Side-chain replacements in a minibinder against dihydroneopterin aldolase

The target was dihydroneopterin aldolase from Acetobacteraceae.

Target sequence: MSHLPDAARGLRRVFVRRLAVNARLGAYPEEEVAPQRVLIDLDLLAQDDSAPHGVGADDLARVVDYAAMADVARRIALGGHVRLAETLAERIACALLAADARVVSARVTVEKPDIIADVAGVGVTVERLRR

Starting binder sequence: SRDMRINKRLDKEIDRTKARLLRKLAAKPPSERPPRLEEKIKRTFGRMKRLAAAFLKAIEAGDKKAIEKVLEALIRFLERKTKMFDSKLN

This is the structural model for those sequences.
């Protein structure tokens, strides 16, 4: 059941890549008071009820609005200091599920690209399922 | 005021340290540089400048608790990040 292809399950993937936010994230003292560059990826599974075979109608109502999903993530990331990247990712994932009932899975990655000199970035990925 | 003199001294040290680190990076062959290290130095020291501006605001407001909190954060931030960047450039 969980190993069936997305298409066989009537699902579509919607994504946002590398949403850049200056956020107060982390447990160090400066992270509480000085924003840092944080990168957020969203990967959503959504019901695709309108086009089970071939090409569906060219109609905005049919799809999850990825700009709206990015706005939700941005607003939460800018909503004040958060100590744990896990907490921020969890809050965003839950809010994305709440934002559109067609979303059945929200996977959120929160990355600090500048915290370690010789590493491209560090972070967490969290996934929340509708239930 | 004493806090104003401390702020001026730290602001100058931030600029001087940033310049020193960027000079050391420029002296390295590109193949020996950690990825995007120049950008990371620039962004990190930019954050320090904004924290120094917050320190100045706390001084101007006479907010003694904020003065102490922001000063401690700035000193520790500068020390920790300077050591981190130097370790990759030495």
């Amino acid at each position: 059941m969980s190993h069936l292809p997305d298409a066989a399950r009537g699902l579509r993937r919607v994504f946002v890549r590398r949403l850049a936010v200056n956020a107060r994230l982390g447990a160090y003292p400066e992270e509480e008071v000085a924003p840092q560059r944080v990168l957020i990826d969203l990967d959503l599974l959504a019901q695709d009820d309108s086009a089970p075979h071939g090409v569906g109608a060219d109609d905005l109502a049919r799809v999850v609005d990825y700009a709206a999903m990015a706005d939700v993530a941005r607003r939460i990331a800018l909503g004040g200091h958060v100590r744990l990247a896990e907490t921020l990712a969890e809050r965003i994932a839950c809010a994305l599920l709440a934002a559109d009932a067609r979303v059945v899975s929200a996977r959120v990655t929160v990355e600090k690209p500048d915290i370690i000199a010789d590493v491209a970035g560090v972070g967490v990925t969290v996934e929340r399922l509708r239930r | 005021s004493r806090d104003m003199r401390i702020n001026k001294r730290l602001d100058k040290e931030i600029d001087r340290t940033k310049a020193r680190l960027l000079r050391k990076l420029a002296a390295k062959p590109p193949s020996e540089r950690p990825p995007r290290l120049e950008e990371k130095i620039k962004r990190t020291f930019g954050r320090m400048k904004r924290l120094a501006a917050a320190f100045l605001k706390a001084i101007e407001a006479g907010d003694k608790k904020a003065i102490e909190k922001v000063l401690e954060a700035l000193i520790r931030f500068l020390e920790r990040k300077t050591k981190m960047f130097d370790s990759k450039l030495n």

All structures and binding outcomes described here were predicted by computation, and none was measured.

Round 1 made the replacements L37Y, R80Y and M84I in the starting binder, the first parent sequence. Taken together, they were predicted to disfavor binding strongly. In the parent, L37 on helix 2 had rested on target A117, while on helix 3, M84 had covered target I116 and A117, and R80 had lain against target Y28 and formed a salt bridge with target E30. The variant could not be placed reliably on the target. Tyrosine cannot keep that salt bridge, but any of the three replacements could have been responsible.

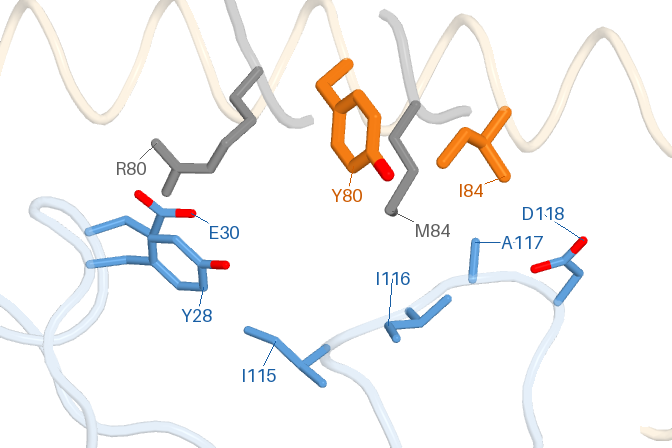
Binder replacements M84I and R80Y near target Y28, E30, I116 and A117, with old side chains in gray, new ones in orange and target residues in blue. Only one of the repeated predictions is pictured each time, with dashes for its possible hydrogen bonds; the text counts only contacts that most of the models share.

In round 2, P34D, R43E and L51F made for a much worse predicted binder. Binder P34, in a loop, had made no lasting contact, L51 had touched target V33, and R43 had paired with target D114 despite lying near the positive target R37. No dependable complex emerged. A glutamate facing D114 may have been repelled, although its effect was not separated from the others.

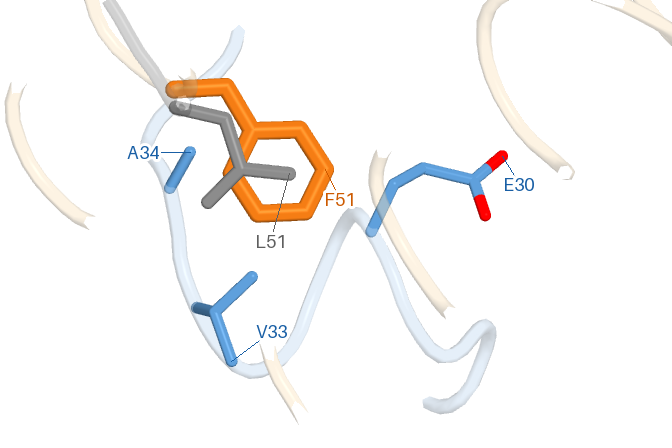
Binder replacement L51F beside target E30, V33 and A34.

Round 3 tried K81Q, and modelled binding dropped sharply. Binder K81 had donated a hydrogen bond to the backbone of target I115, and with glutamine the binding position became uncertain. Glutamine can also donate hydrogen bonds, so the site probably depended on the longer reach or positive charge of lysine.

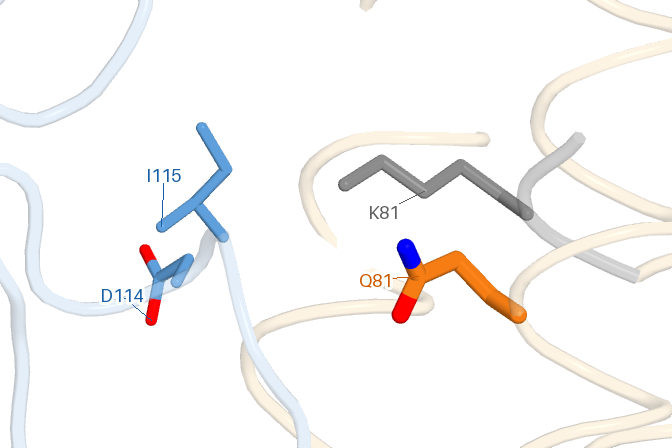
Binder replacement K81Q beside target D114 and I115.

Taken on its own, M84W in round 4 appeared to disfavor binding in the prediction. The binder's methionine had fitted against target I116 and A117, whereas the tryptophan variant had no well-defined placement. A flexible, unbranched side chain may have suited this nonpolar patch better than a large rigid ring.

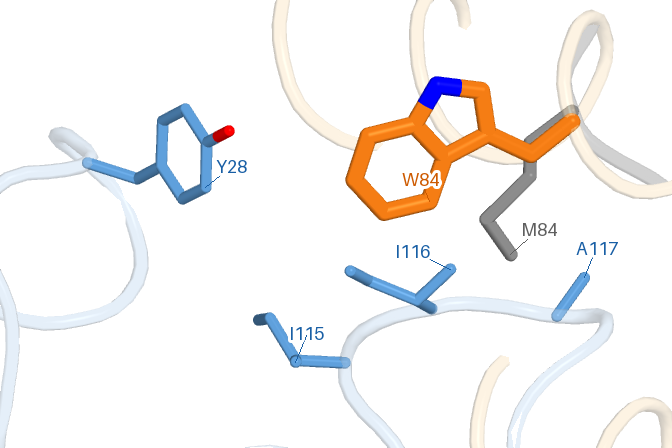
Binder replacement M84W among target Y28, I115, I116 and A117.

In round 5, I75L made for an essentially unchanged binder, as modelled. Neither side chain at this helix 3 position kept in contact with the target, so exchanging similar hydrophobic residues presumably mattered little. The starting design remained the parent sequence.

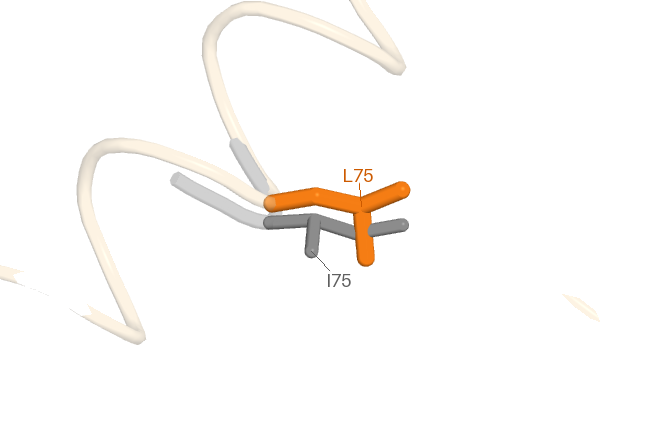
Binder replacement I75L, with no target residue near enough to be drawn.

Round 6 tried V70Y, and predicted binding rose greatly. Valine at this helix 3 position had not engaged the target consistently, but tyrosine packed against target V33. The longer aromatic side chain probably bridged a gap and buried nonpolar surface that valine could not reach. V70Y was carried forward into the parent sequence.

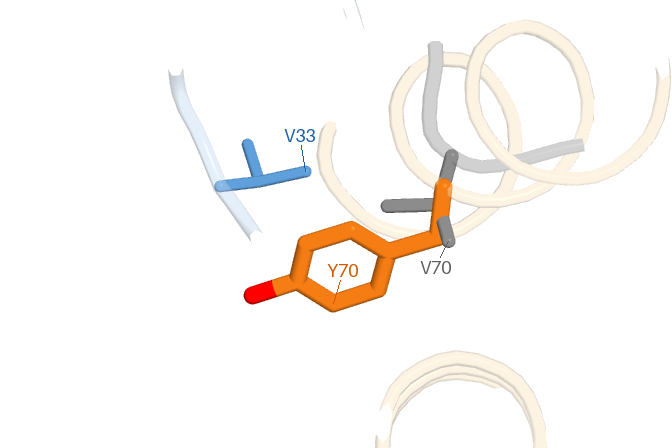
Binder replacement V70Y beside target V33.

Taken together, R36N, L37A and R50V in round 7 were computed to disfavor binding heavily. Binder R36 had sat near the like-charged target R18, L37 had leaned on target A117, and R50 had lacked a regular partner. The variant found no convincing position. Any relief of charge repulsion was apparently outweighed, perhaps by the loss of leucine's packing, though the round did not isolate a cause.

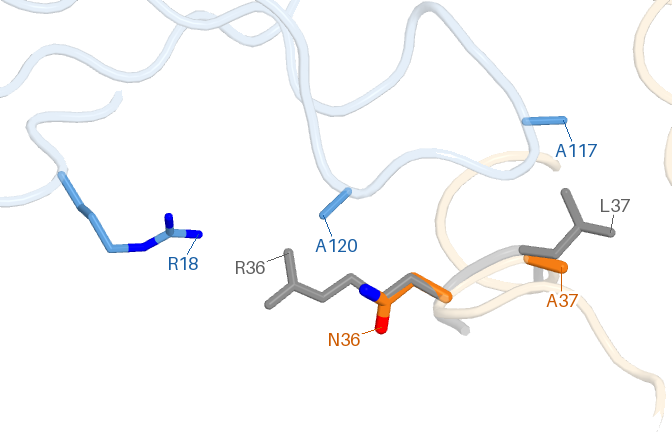
Binder replacements R36N and L37A, overlaid on the parent's pose, near target R18, A117 and A120.

In round 8, R47K made for a far worse binder in the model. Binder R47, on helix 2, had hydrogen-bonded to the backbone of target A34 and P35 and lain along target P35 and Q36. With lysine, the complex could not be modelled with confidence. Since the charge was preserved, the likely requirement was arginine's flat guanidinium group, which can donate hydrogen bonds in several directions at once.

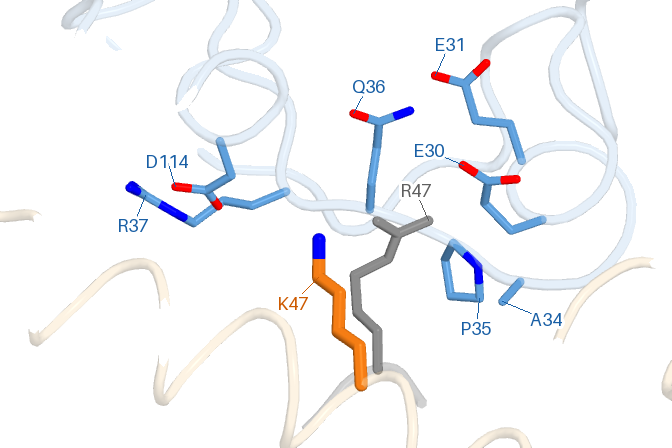
Binder replacement R47K near target A34, P35 and Q36.

Round 9 tried F85D, and computed binding fell steeply. Binder F85 had packed against target A117, and the aspartate variant gave no trustworthy arrangement. Aspartate is short and costly to remove from water, which probably made it a poor partner for the methyl group of alanine.

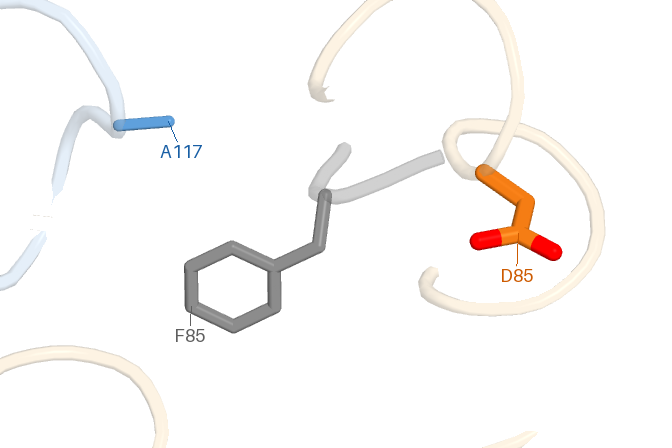
Binder replacement F85D, overlaid on the parent's pose, beside target A117.

As a set, R36W, K69I and Y70W in round 10 were predicted to disfavor binding strongly. Binder W36 traded the arginine's closeness to target R18 for packing on target D118, V119 and A120, and W70 still met target V33. However, K69 had packed on target E32 and V33 and formed a salt bridge with E32, whereas I69 only grazed V33. Elsewhere, binder K40 and K81 gained hydrogen bonds to the backbone of target P113 and D114, respectively, while binder L37 and K40 lost their hold on target A117. The losses may have outweighed the new contacts, but no single replacement could be blamed.

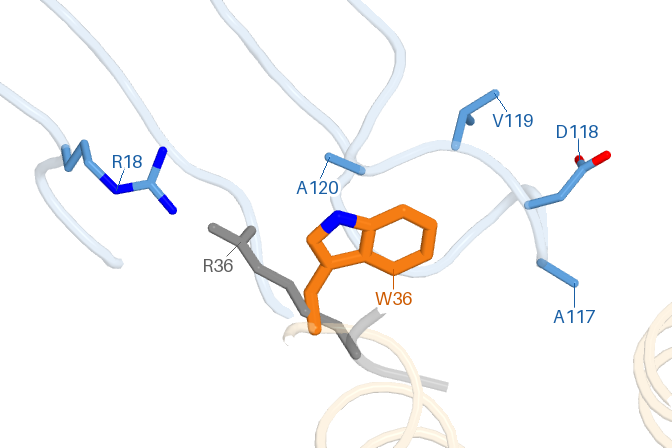
Binder replacement R36W near target R18, D118, V119 and A120.

In round 11, K88V made for a better predicted binder. Binder K88, near the end of helix 3, had packed on target A117 and D118 and formed a salt bridge with the latter. Valine kept the packing and gave up the charge pair. Exposed salt bridges often contribute little, because water competes for both charges and a long side chain must be held still, and that may have applied here. K88V joined V70Y in the parent sequence.

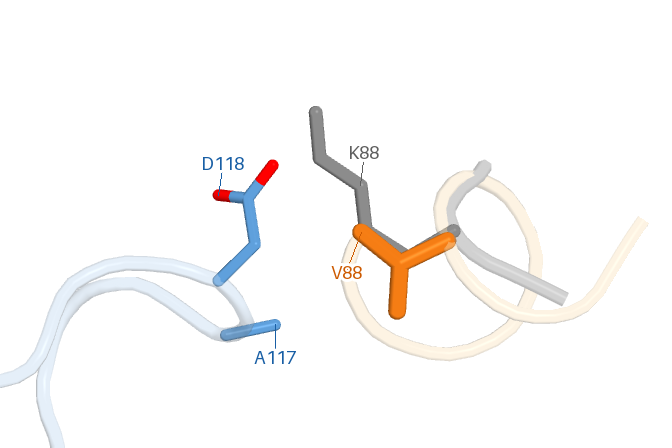
Binder replacement K88V beside target A117 and D118.

Round 12 tried R47T, and binding dropped a long way, according to the model. Threonine touched target E30 in place of arginine's hydrogen bonds to the backbone of target A34 and P35. Binder R36 gained a salt bridge with target D114, and binder R50 and L51 found new packing, but binder K69, A73 and R80 lost packing on target V33, E30 and Y28, respectively. Threonine was probably too short to stand in for arginine, and the effects reached helix 3.

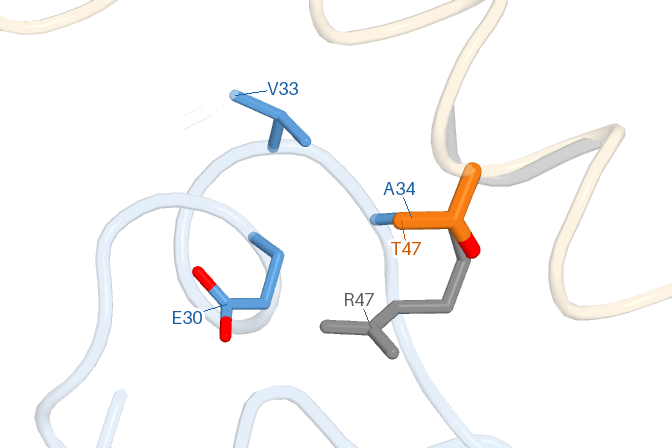
Binder replacement R47T, with the parent overlaid on the new pose, near target E30, V33 and A34.

Taken together, Y70N, R76K and F77Y in round 13 appeared to disfavor modelled binding severely. Binder Y70 had covered target V33, R76 had only brushed target P29, and F77 had rested on target E30. The variant's placement was unresolved. Losing the ring that helped in round 6 was a plausible cause, although the other replacements may have contributed.

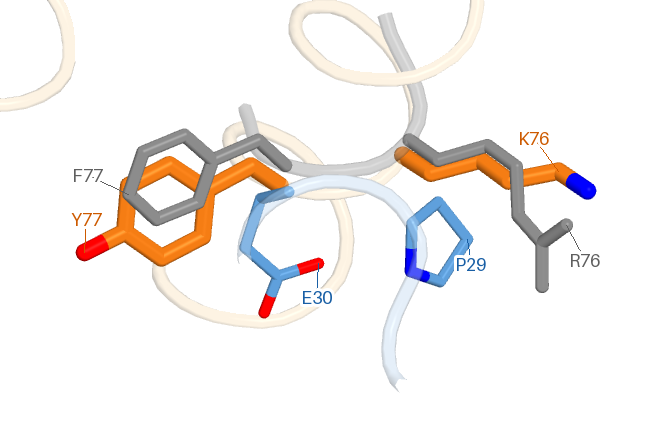
Binder replacements F77Y and R76K beside target P29 and E30.

In round 14, R47I made for a much poorer predicted binder. Like threonine, isoleucine met target E30 and lost the hydrogen bonds to target A34 and P35. The binder shifted, with its R43 moving from target R37 to Q36, its R36 pairing with target D114, its R50 bonding to the backbone of target V33, and its K69 leaving that valine. Positive, polar and hydrophobic substitutes had now all fared badly at position 47, which suggested that arginine's particular reach and bonding geometry mattered.

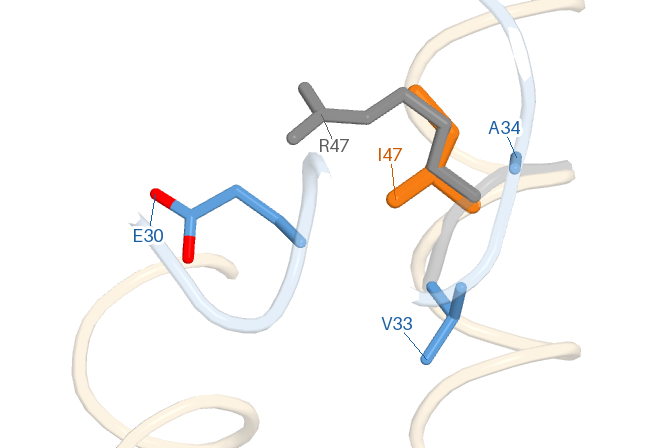
Binder replacement R47I, with the parent overlaid on the new pose, near target E30, V33 and A34.

Round 15 tried R50V, L51V and A73T, and predicted binding rose. Binder V50 packed on target A34, where arginine had made no stable contact. Binder L51 had lain against target V33 and A34, but V51 only skimmed target E30 and A34, while T73 kept alanine's contacts with target P29 and E30. Binder R47 also gained packing on target A34, as binder R43 and K69 lost theirs on target D114 and V33, respectively. A closer fit around target A34 may explain the gain, but the credit belonged to the group. All three replacements entered the parent sequence.

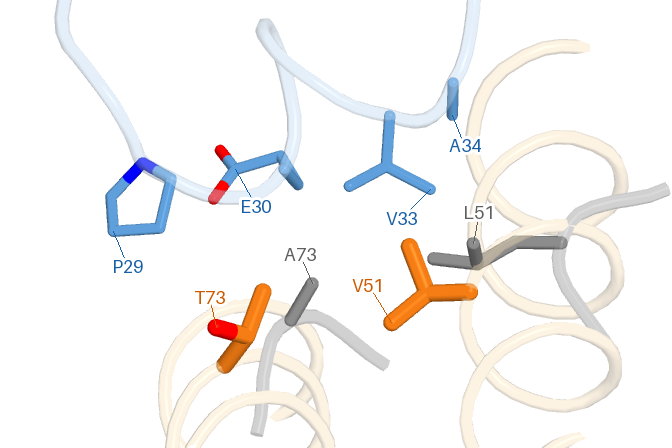
Binder replacements A73T and L51V near target P29, E30, V33 and A34.

Taken on its own, V88S in round 16 appeared to be binding-neutral in the prediction. Valine had packed on target A117 and D118, whereas serine scarcely reached A117, and binder K40 also lost its packing on that residue. Because this cost so little, the gain in round 11 probably owed more to removing lysine than to adding valine. The parent sequence kept V88.

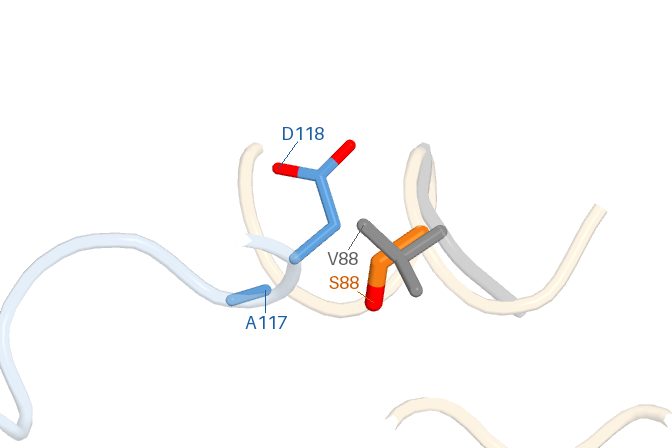
Binder replacement V88S beside target A117 and D118.

In round 17, K40G made for a far worse computed binder. Binder K40 had packed on target D114 and A117 and hydrogen-bonded to the backbone of target I116, A117 and V119. Glycine kept no persistent contact. The lysine's amino group had probably anchored this target loop through its carbonyl oxygens, and glycine may also have loosened helix 2.

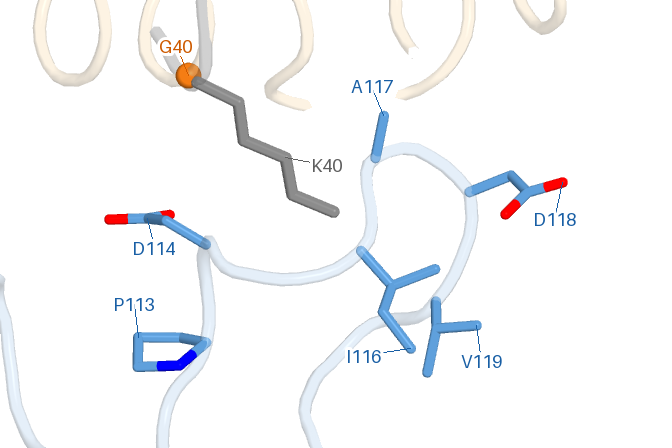
Binder replacement K40G near target D114, I116, A117 and V119.

The best design overall was the parent sequence from round 15, carrying R50V, L51V, V70Y, A73T and K88V. It was predicted to bind far better than the start, and its interface was modelled with confidence.

Final binder sequence: SRDMRINKRLDKEIDRTKARLLRKLAAKPPSERPPRLEEKIKRTFGRMKVVAAAFLKAIEAGDKKAIEKYLETLIRFLERKTKMFDSVLN

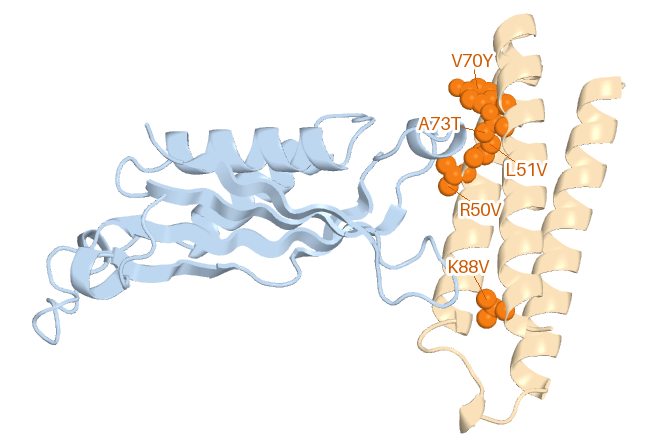
The whole final complex, with the target in pale blue, the binder in pale orange and the side chains that differ from the start as orange spheres.

The predictions favored a binder whose helices 2 and 3 held two stretches of the target, Y28 to R37 and P113 to A120. Long, positive side chains that bonded to the target's loop backbone were central: binder R47 at target A34 and P35, binder K40 at target I116, A117 and V119, and binder K81 at target I115. Every replacement tried at these positions greatly weakened predicted binding, even lysine for arginine.

Around them, the predictions favored nonpolar packing of suitable size, with binder Y70 on target V33, binder M84 on target I116 and A117, and binder F85 on target A117. Small branched residues at binder positions 50, 51 and 73 were favored as a set. At binder position 88, a small uncharged residue was enough, with valine preferred to lysine and serine doing about as well. Binder L37, F77 and R80 also packed on the target in the final design, and binder R80 and R36 formed salt bridges with target E30 and D114, respectively, but these positions were only changed in groups, so their individual worth remained uncertain.

The predictions argued against shortening the backbone-binding side chains, putting tryptophan at binder position 84 or placing aspartate at position 85. They also argued against judging a replacement by one contact, since a design that gave up a salt bridge improved, while others that gained one fared much worse.